# Interface edits in a nanobody modelled against a DUF86 protein

The starting design is a 112-residue nanobody (VHH) that lies across a helical face of a DUF86 domain-containing protein from Oceanospirillales. All structures and changes in binding described here come from computation, not experiment.

Target sequence: MTSTTILEATEKLDQFIHVLDDLYWESSQMEHKDILHNLARNLTDELIELHKVSIQDGHFKYEPISEQLRTISPQLAWLGDNLSMVARRTRTFSDAQPMVREIQMLIN

Starting design: EVQLVESGGGLVQAGGSLRLSCVASGITIENHRLAWYRQPPGNERDWVATIILVRTRYADSVKGRFTVSRDNAKNTLYLQMNSLEPEDTATYYCWDQQNFIWGQGTLVTVSS

Here is the predicted structure of the unmutated complex.
Amino acid sequence: MTSTTILEATEKLDQFIHVLDDLYWESSQMEHKDILHNLARNLTDELIELHKVSIQDGHFKYEPISEQLRTISPQLAWLGDNLSMVARRTRTFSDAQPMVREIQMLIN
Amino acid sequence: EVQLVESGGGLVQAGGSLRLSCVASGITIENHRLAWYRQPPGNERDWVATIILVRTRYADSVKGRFTVSRDNAKNTLYLQMNSLEPEDTATYYCWDQQNFIWGQGTLVTVSS
């Protein structure tokens, strides 16, 4: 609809990173863990930058801050396509599925 | 060698309090995304709390009773647990997401 605010982006990133942690613990394959780690690390770096923004500015439009954030788009796409193989718990799968798309749109 | 070492667990009566510590060595944990997880006996691990910078998040089951904090000078993560219930009985683990490391855990037993 309209553009996402800094406050909204902060909440979406925080929620998705939490789900990535759950996926990491549930995953049994090192290749999956490596992808989940890279996604979580880059998104956490972005979240840290957003936390430096003044709370008074939280209503402004979000734009990605970290230059490296664009490099994770292929891994996000892979996660979206392979989520059923990564998520062991039905709740984690259900939580993660819409969030992958939301984050893809957020960081483009 | 990079390590996280949990301590402070023990036997406590319901309604009591404990403070868990997680001491990091070989790394600096300032500004890291850190978390506490717990594994109740015979159950899967559950998320308890997360801290990043000054922002904290808690599982619904512990909100208002548990407080996560960090002392950067001591390179230590804490979990203050108040109003403990038998359902809080678990092995508690700290986790540093930035470095992909966790400790060996500390057991908390809450008796009726």

Numbering is sequential along each chain, with no antibody scheme applied. Residues belong to the binder unless labelled as the target's.

In CDR1, Arg33 forms a salt bridge with target Asp21. In CDR2, Arg55 and Arg57 engage the acidic patch of target Glu11 and Asp14, while Ile52 and Leu53 cover target Leu47, Ile48 and His51. In CDR3, Trp95 and Phe100 meet target Tyr24, Trp25 and His37, and Gln97 hydrogen-bonds to target Thr44. The framework also takes part: Tyr37, Arg45 and Trp102 rest against target Trp25, Trp47 lies on target His18, and Glu44 pairs with target Arg88 and Arg89.

Each variant is built on and compared with the working design, the best so far.

## 1. Arg55→Lys/Phe100→Arg

Arg55 pairs with target Glu11 and Asp14, and Phe100 lies against target Tyr24 and His37. Scored against the target, this variant shows a large predicted gain in affinity. Lys55 keeps both salt bridges. Arg100 retains the ring contacts, hydrogen-bonds to target Tyr24 and forms a salt bridge with target Asp34. Its flat, charged guanidinium plausibly suits this aromatic and acidic site, although the edits are not separated. Both are carried forward.

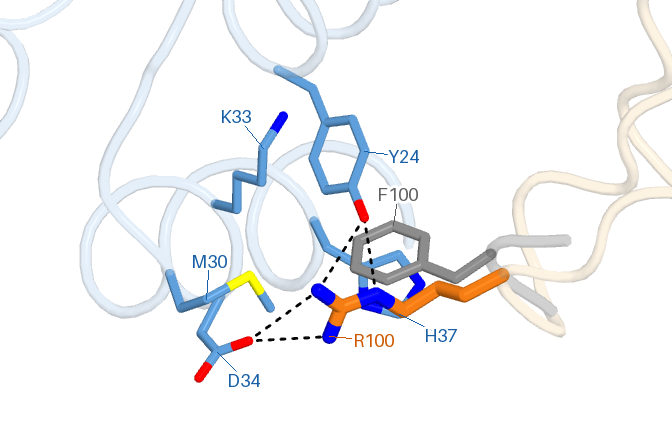
Phe100→Arg near target Tyr24, Asp34 and His37, with the old side chain gray, the new one orange and target residues blue. Dashes in these pictures mark polar contacts in a single prediction; only those that persist from model to model count as bonds in the text.

## 2. Trp95→Leu/Gln98→Arg

Trp95 contacts target Asp21, Tyr24 and Trp25, while Gln98 rests on target Arg41 and hydrogen-bonds to it through the backbone. Per the model, these edits probably impair recognition of the target. The smaller Leu95 makes no lasting contact. Arg98 pairs with target Asp45 but brings positive charge close to target Arg41. Lost packing and repulsion could both contribute, and neither edit is kept.

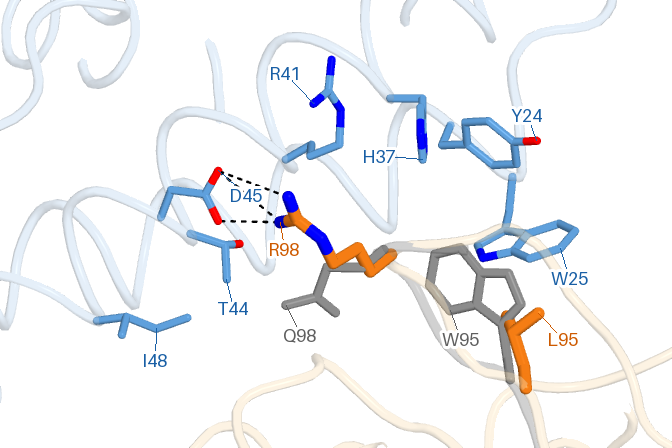
Trp95→Leu/Gln98→Arg with target Tyr24, Trp25, Arg41 and Asp45.

## 3. Asn31→Leu/Arg33→Gln

Asn31 only grazes target Ile48, whereas Arg33 pairs with target Asp14 and Asp21 and lies on target Ile17. Together these edits tend to worsen predicted binding severely, and no reliable pose emerges. Neutral glutamine cannot form salt bridges, making position 33 the likelier cause. The working design stands.

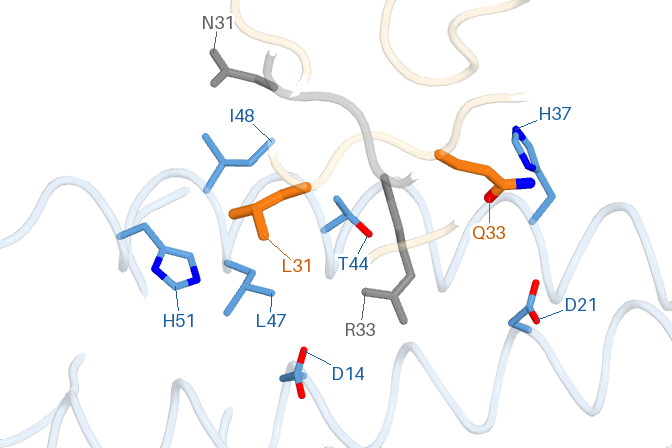
Asn31→Leu/Arg33→Gln with target Asp14, Asp21 and Ile48.

## 4. Asn31→Gly/Lys55→Gly

Asn31 sits at the edge of the interface, and Lys55 bridges target Glu11 and Asp14. Given these edits, predicted binding drops sharply, and the binder cannot be placed with confidence. Glycine offers no side chain for either pairing or packing, and it may loosen both loops. The variant is discarded.

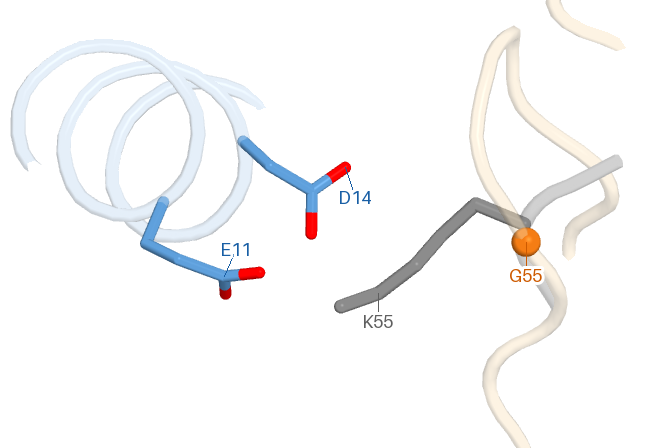
Lys55→Gly, laid onto the working design's pose, with target Glu11 and Asp14.

## 5. Trp95→Pro/Arg100→Lys

Trp95 and Arg100 both touch target Tyr24, each with its own additional partners. Introduced into the binder, these edits leave predicted affinity badly compromised and the pose uncertain. Proline removes the indole and may distort the base of CDR3, while lysine keeps the charge but lacks arginine's flat end. Neither is retained.

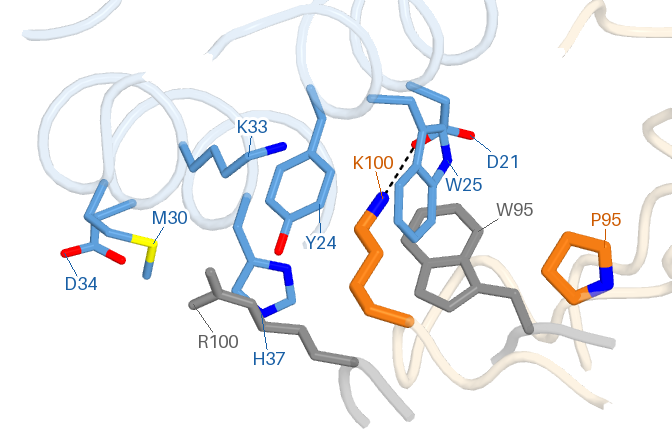
Trp95→Pro/Arg100→Lys with target Tyr24, Trp25, Asp34 and His37.

## 6. Gln97→Glu/Arg100→Lys

Gln97 hydrogen-bonds to target Asp21 and Thr44, and Arg100 pairs with target Asp34. In this binder, the edits greatly reduce predicted binding, leaving no dependable pose. Glu97 would put negative charge beside target Asp21. Lys100 may again contribute, but it is not tested alone. The working design is unchanged.

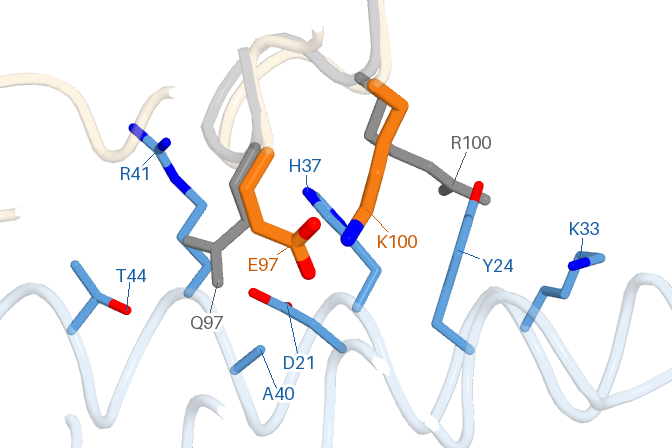
Gln97→Glu/Arg100→Lys, laid onto the working design's pose, with target Asp21, Tyr24 and Thr44.

## 7. Gln98→Arg/Arg100→Asn

Gln98 contacts target Arg41, and Arg100 spans target Tyr24, Asp34 and His37. The variant shows a large predicted loss in affinity, with no trustworthy placement. Short, neutral asparagine cannot reproduce the salt bridge, and Arg98 may be repelled by target Arg41. Both edits are dropped.

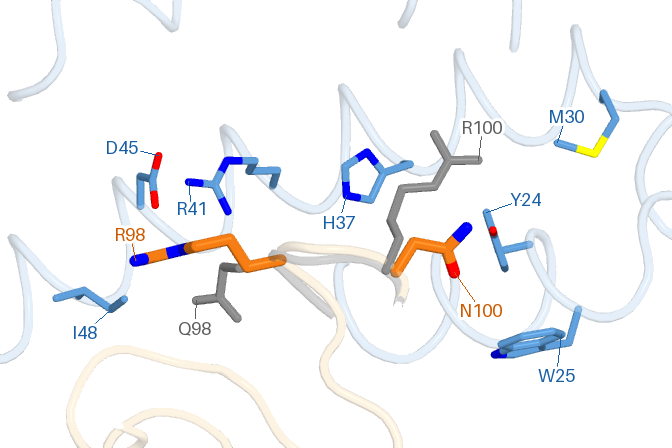
Gln98→Arg/Arg100→Asn, laid onto the working design's pose, with target Tyr24, His37 and Arg41.

## 8. Asn31→Val/Arg33→Gln

Asn31 brushes target Ile48, and Arg33 lies between target Asp14 and Asp21. According to the model, the edits probably impair recognition severely, and the pose is unresolved. The match with variant 3 points toward the shared Gln33, although position 31 changes in both. This pair is also set aside.

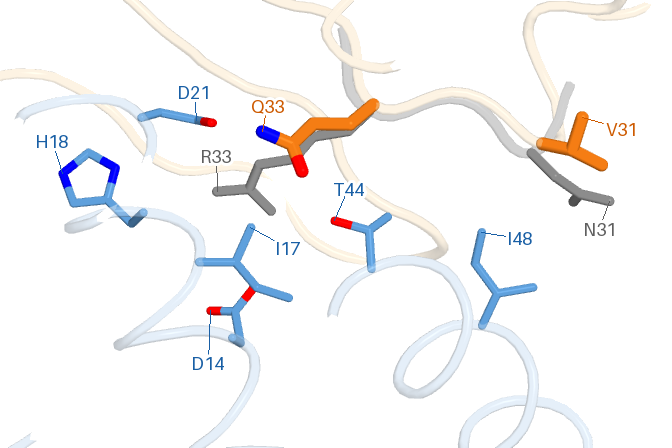
Asn31→Val/Arg33→Gln, laid onto the working design's pose, with target Asp14, Asp21 and Ile48.

## 9. Gln98→Trp/Arg100→Leu

Gln98 rests on target Arg41, while Arg100 engages target Tyr24, Asp34 and His37. This combination tends to make predicted binding much worse. Trp98 spreads over target Arg41, Thr44 and Asp45, but Leu100 touches only target His37. The wider packing apparently cannot offset the lost salt bridge and hydrogen bonds. Neither edit is kept.

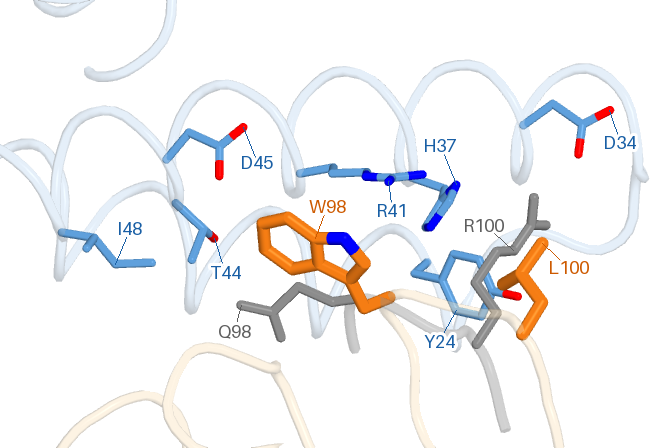
Gln98→Trp/Arg100→Leu with target Asp34, His37, Arg41 and Thr44.

## 10. Arg57→Met/Arg100→Tyr

Arg57 pairs with target Asp14 and touches target Gln15 and His18; Arg100 pairs with target Asp34. With these edits, modelled binding falls steeply. Met57 still touches target Asp14, and Tyr100 covers target Tyr24 and His37, but both salt bridges vanish. Packing seems a poor substitute for them, and the working design stands.

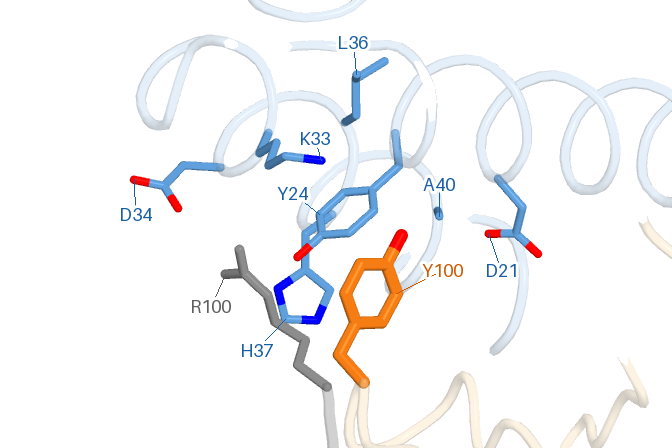
Arg100→Tyr with target Tyr24, Asp34 and His37.

## 11. Ile52→Leu/Gln98→Phe

Ile52 touches target Ile48, and Gln98 contacts target Arg41. The edits give a predicted affinity that is greatly improved. Leu52 reaches target Thr44, Leu47 and Ile48, and Phe98 lies over target Arg41 and Thr44. Broader coverage of this largely nonpolar patch may outweigh the hydrogen bonds that Gln97 loses to target Asp21 and Thr44. Both edits enter the working design.

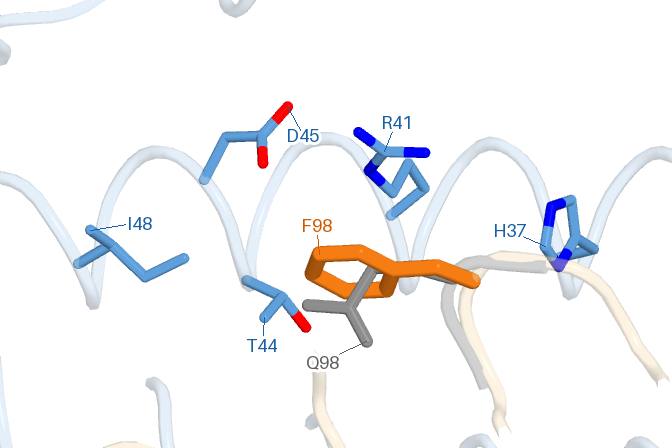
Gln98→Phe with target Arg41 and Thr44.

## 12. Arg33→Asn/Leu53→Ser

Arg33 pairs with target Asp21 and touches target Ile17 and Thr44; Leu53 covers target Ile48 and His51. The edits strongly reduce predicted binding, and no convincing pose is found. Short polar side chains would give up both the salt bridge and the hydrophobic cover. Neither is retained.

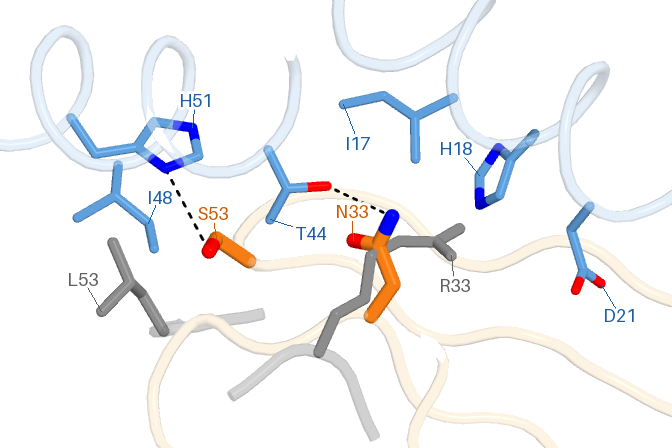
Arg33→Asn/Leu53→Ser with target Asp21, Ile48 and His51.

## 13. Arg33→Lys/Phe98→Ser

Arg33 pairs with target Asp21, and Phe98 covers target Arg41 and Thr44. Scored against the target, the variant shows a predicted loss in affinity. Lys33 preserves the salt bridge, perhaps explaining why this loss is milder than with neutral residues at 33. Ser98 trades packing for backbone hydrogen bonds to target His37 and Arg41, which may be a poor exchange. The variant is discarded.

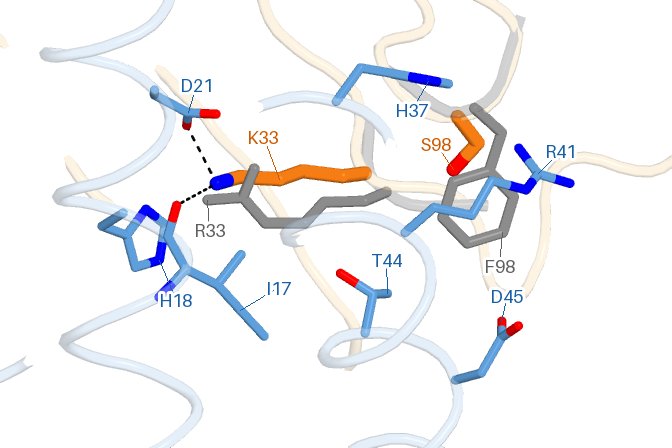
Arg33→Lys/Phe98→Ser with target Asp21, His37 and Arg41.

## 14. Lys55→Leu/Arg100→Asp

Lys55 now pairs only with target Glu11, and Arg100 with target Asp34. Per the model, these edits probably do severe harm to recognition. Leu55 scarcely reaches target Leu47. Asp100 hydrogen-bonds to target Tyr24 but reverses the charge near target Asp34, a likely penalty. The working design is unchanged.

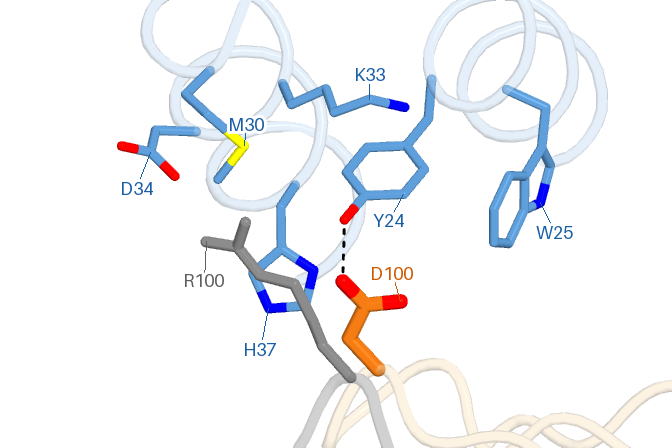
Arg100→Asp with target Tyr24, Asp34 and His37.

## 15. Lys55→Leu/Phe98→Asn

Lys55 pairs with target Glu11, and Phe98 lies on target Arg41 and Thr44. This pair tends to improve predicted binding. Leu55 settles against target Thr10, Asp14 and Leu47, while Asn98 keeps contact with target Arg41. Packing can apparently replace the salt bridge at 55, which points to Asp100 as the main liability in variant 14. The contacts do not show whether Asn98 helps. Both edits are carried forward.

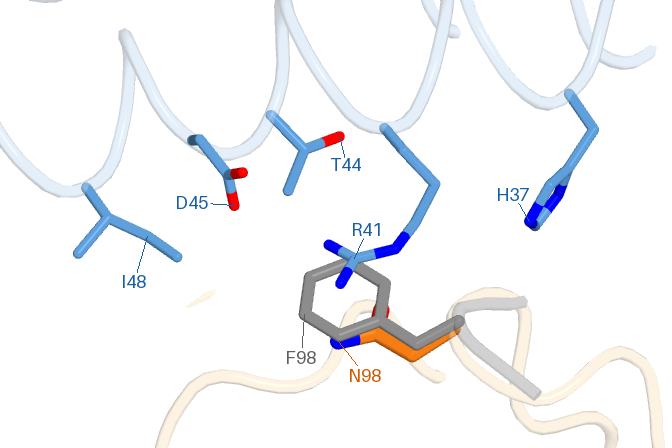
Phe98→Asn with target Arg41 and Thr44.

## 16. Arg33→Thr/Arg57→Pro

Arg33 pairs with target Asp21, and Arg57 with target Asp14. Given these edits, predicted binding drops markedly. The binder adopts a different pose, with Thr33 hydrogen-bonding to target Asp14 and Pro57 against target Ile48. The two salt bridges probably help fix the original orientation. Neither edit is kept.

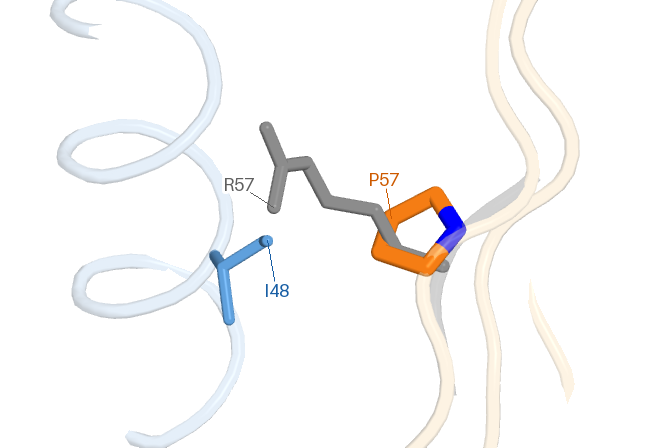
Arg57→Pro with target Ile48, the working design being laid onto the new pose.

## Final design and the target's preferences

Variant 15 is the best design overall. It carries Ile52→Leu/Arg55→Leu/Gln98→Asn/Phe100→Arg, has a confidently modelled interface and is predicted to bind far better than the start.

Final design: EVQLVESGGGLVQAGGSLRLSCVASGITIENHRLAWYRQPPGNERDWVATILLVLTRYADSVKGRFTVSRDNAKNTLYLQMNSLEPEDTATYYCWDQNNRIWGQGTLVTVSS

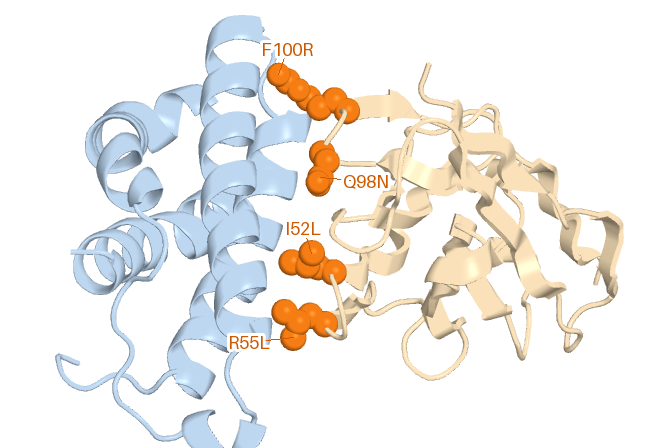
The final complex, with the target pale blue, the binder pale orange and side chains that differ from the start as orange spheres.

Because every variant pairs two edits, preferences at single positions remain inferences. The predictions favor arginine at 33, 57 and 100, facing target Asp21, Asp14 and Asp34, respectively. Arg100 also packs against target Tyr24 and His37, and every variant that replaces it fares much worse, even with lysine.

They also favor leucines at 52, 53 and 55, covering the surface around target Thr10, Leu47, Ile48 and His51, and aromatic side chains at 37, 95 and 102 against target Trp25. Position 98 is more flexible, with neutral phenylalanine and asparagine each appearing beside target Arg41 in an improved design.

The models argue against neutralizing the three arginines, shrinking Trp95 or Leu53, and introducing glycine or proline at the loop positions tested. They likewise disfavor like charges across the interface: an acid at 97 or 100, or arginine at 98.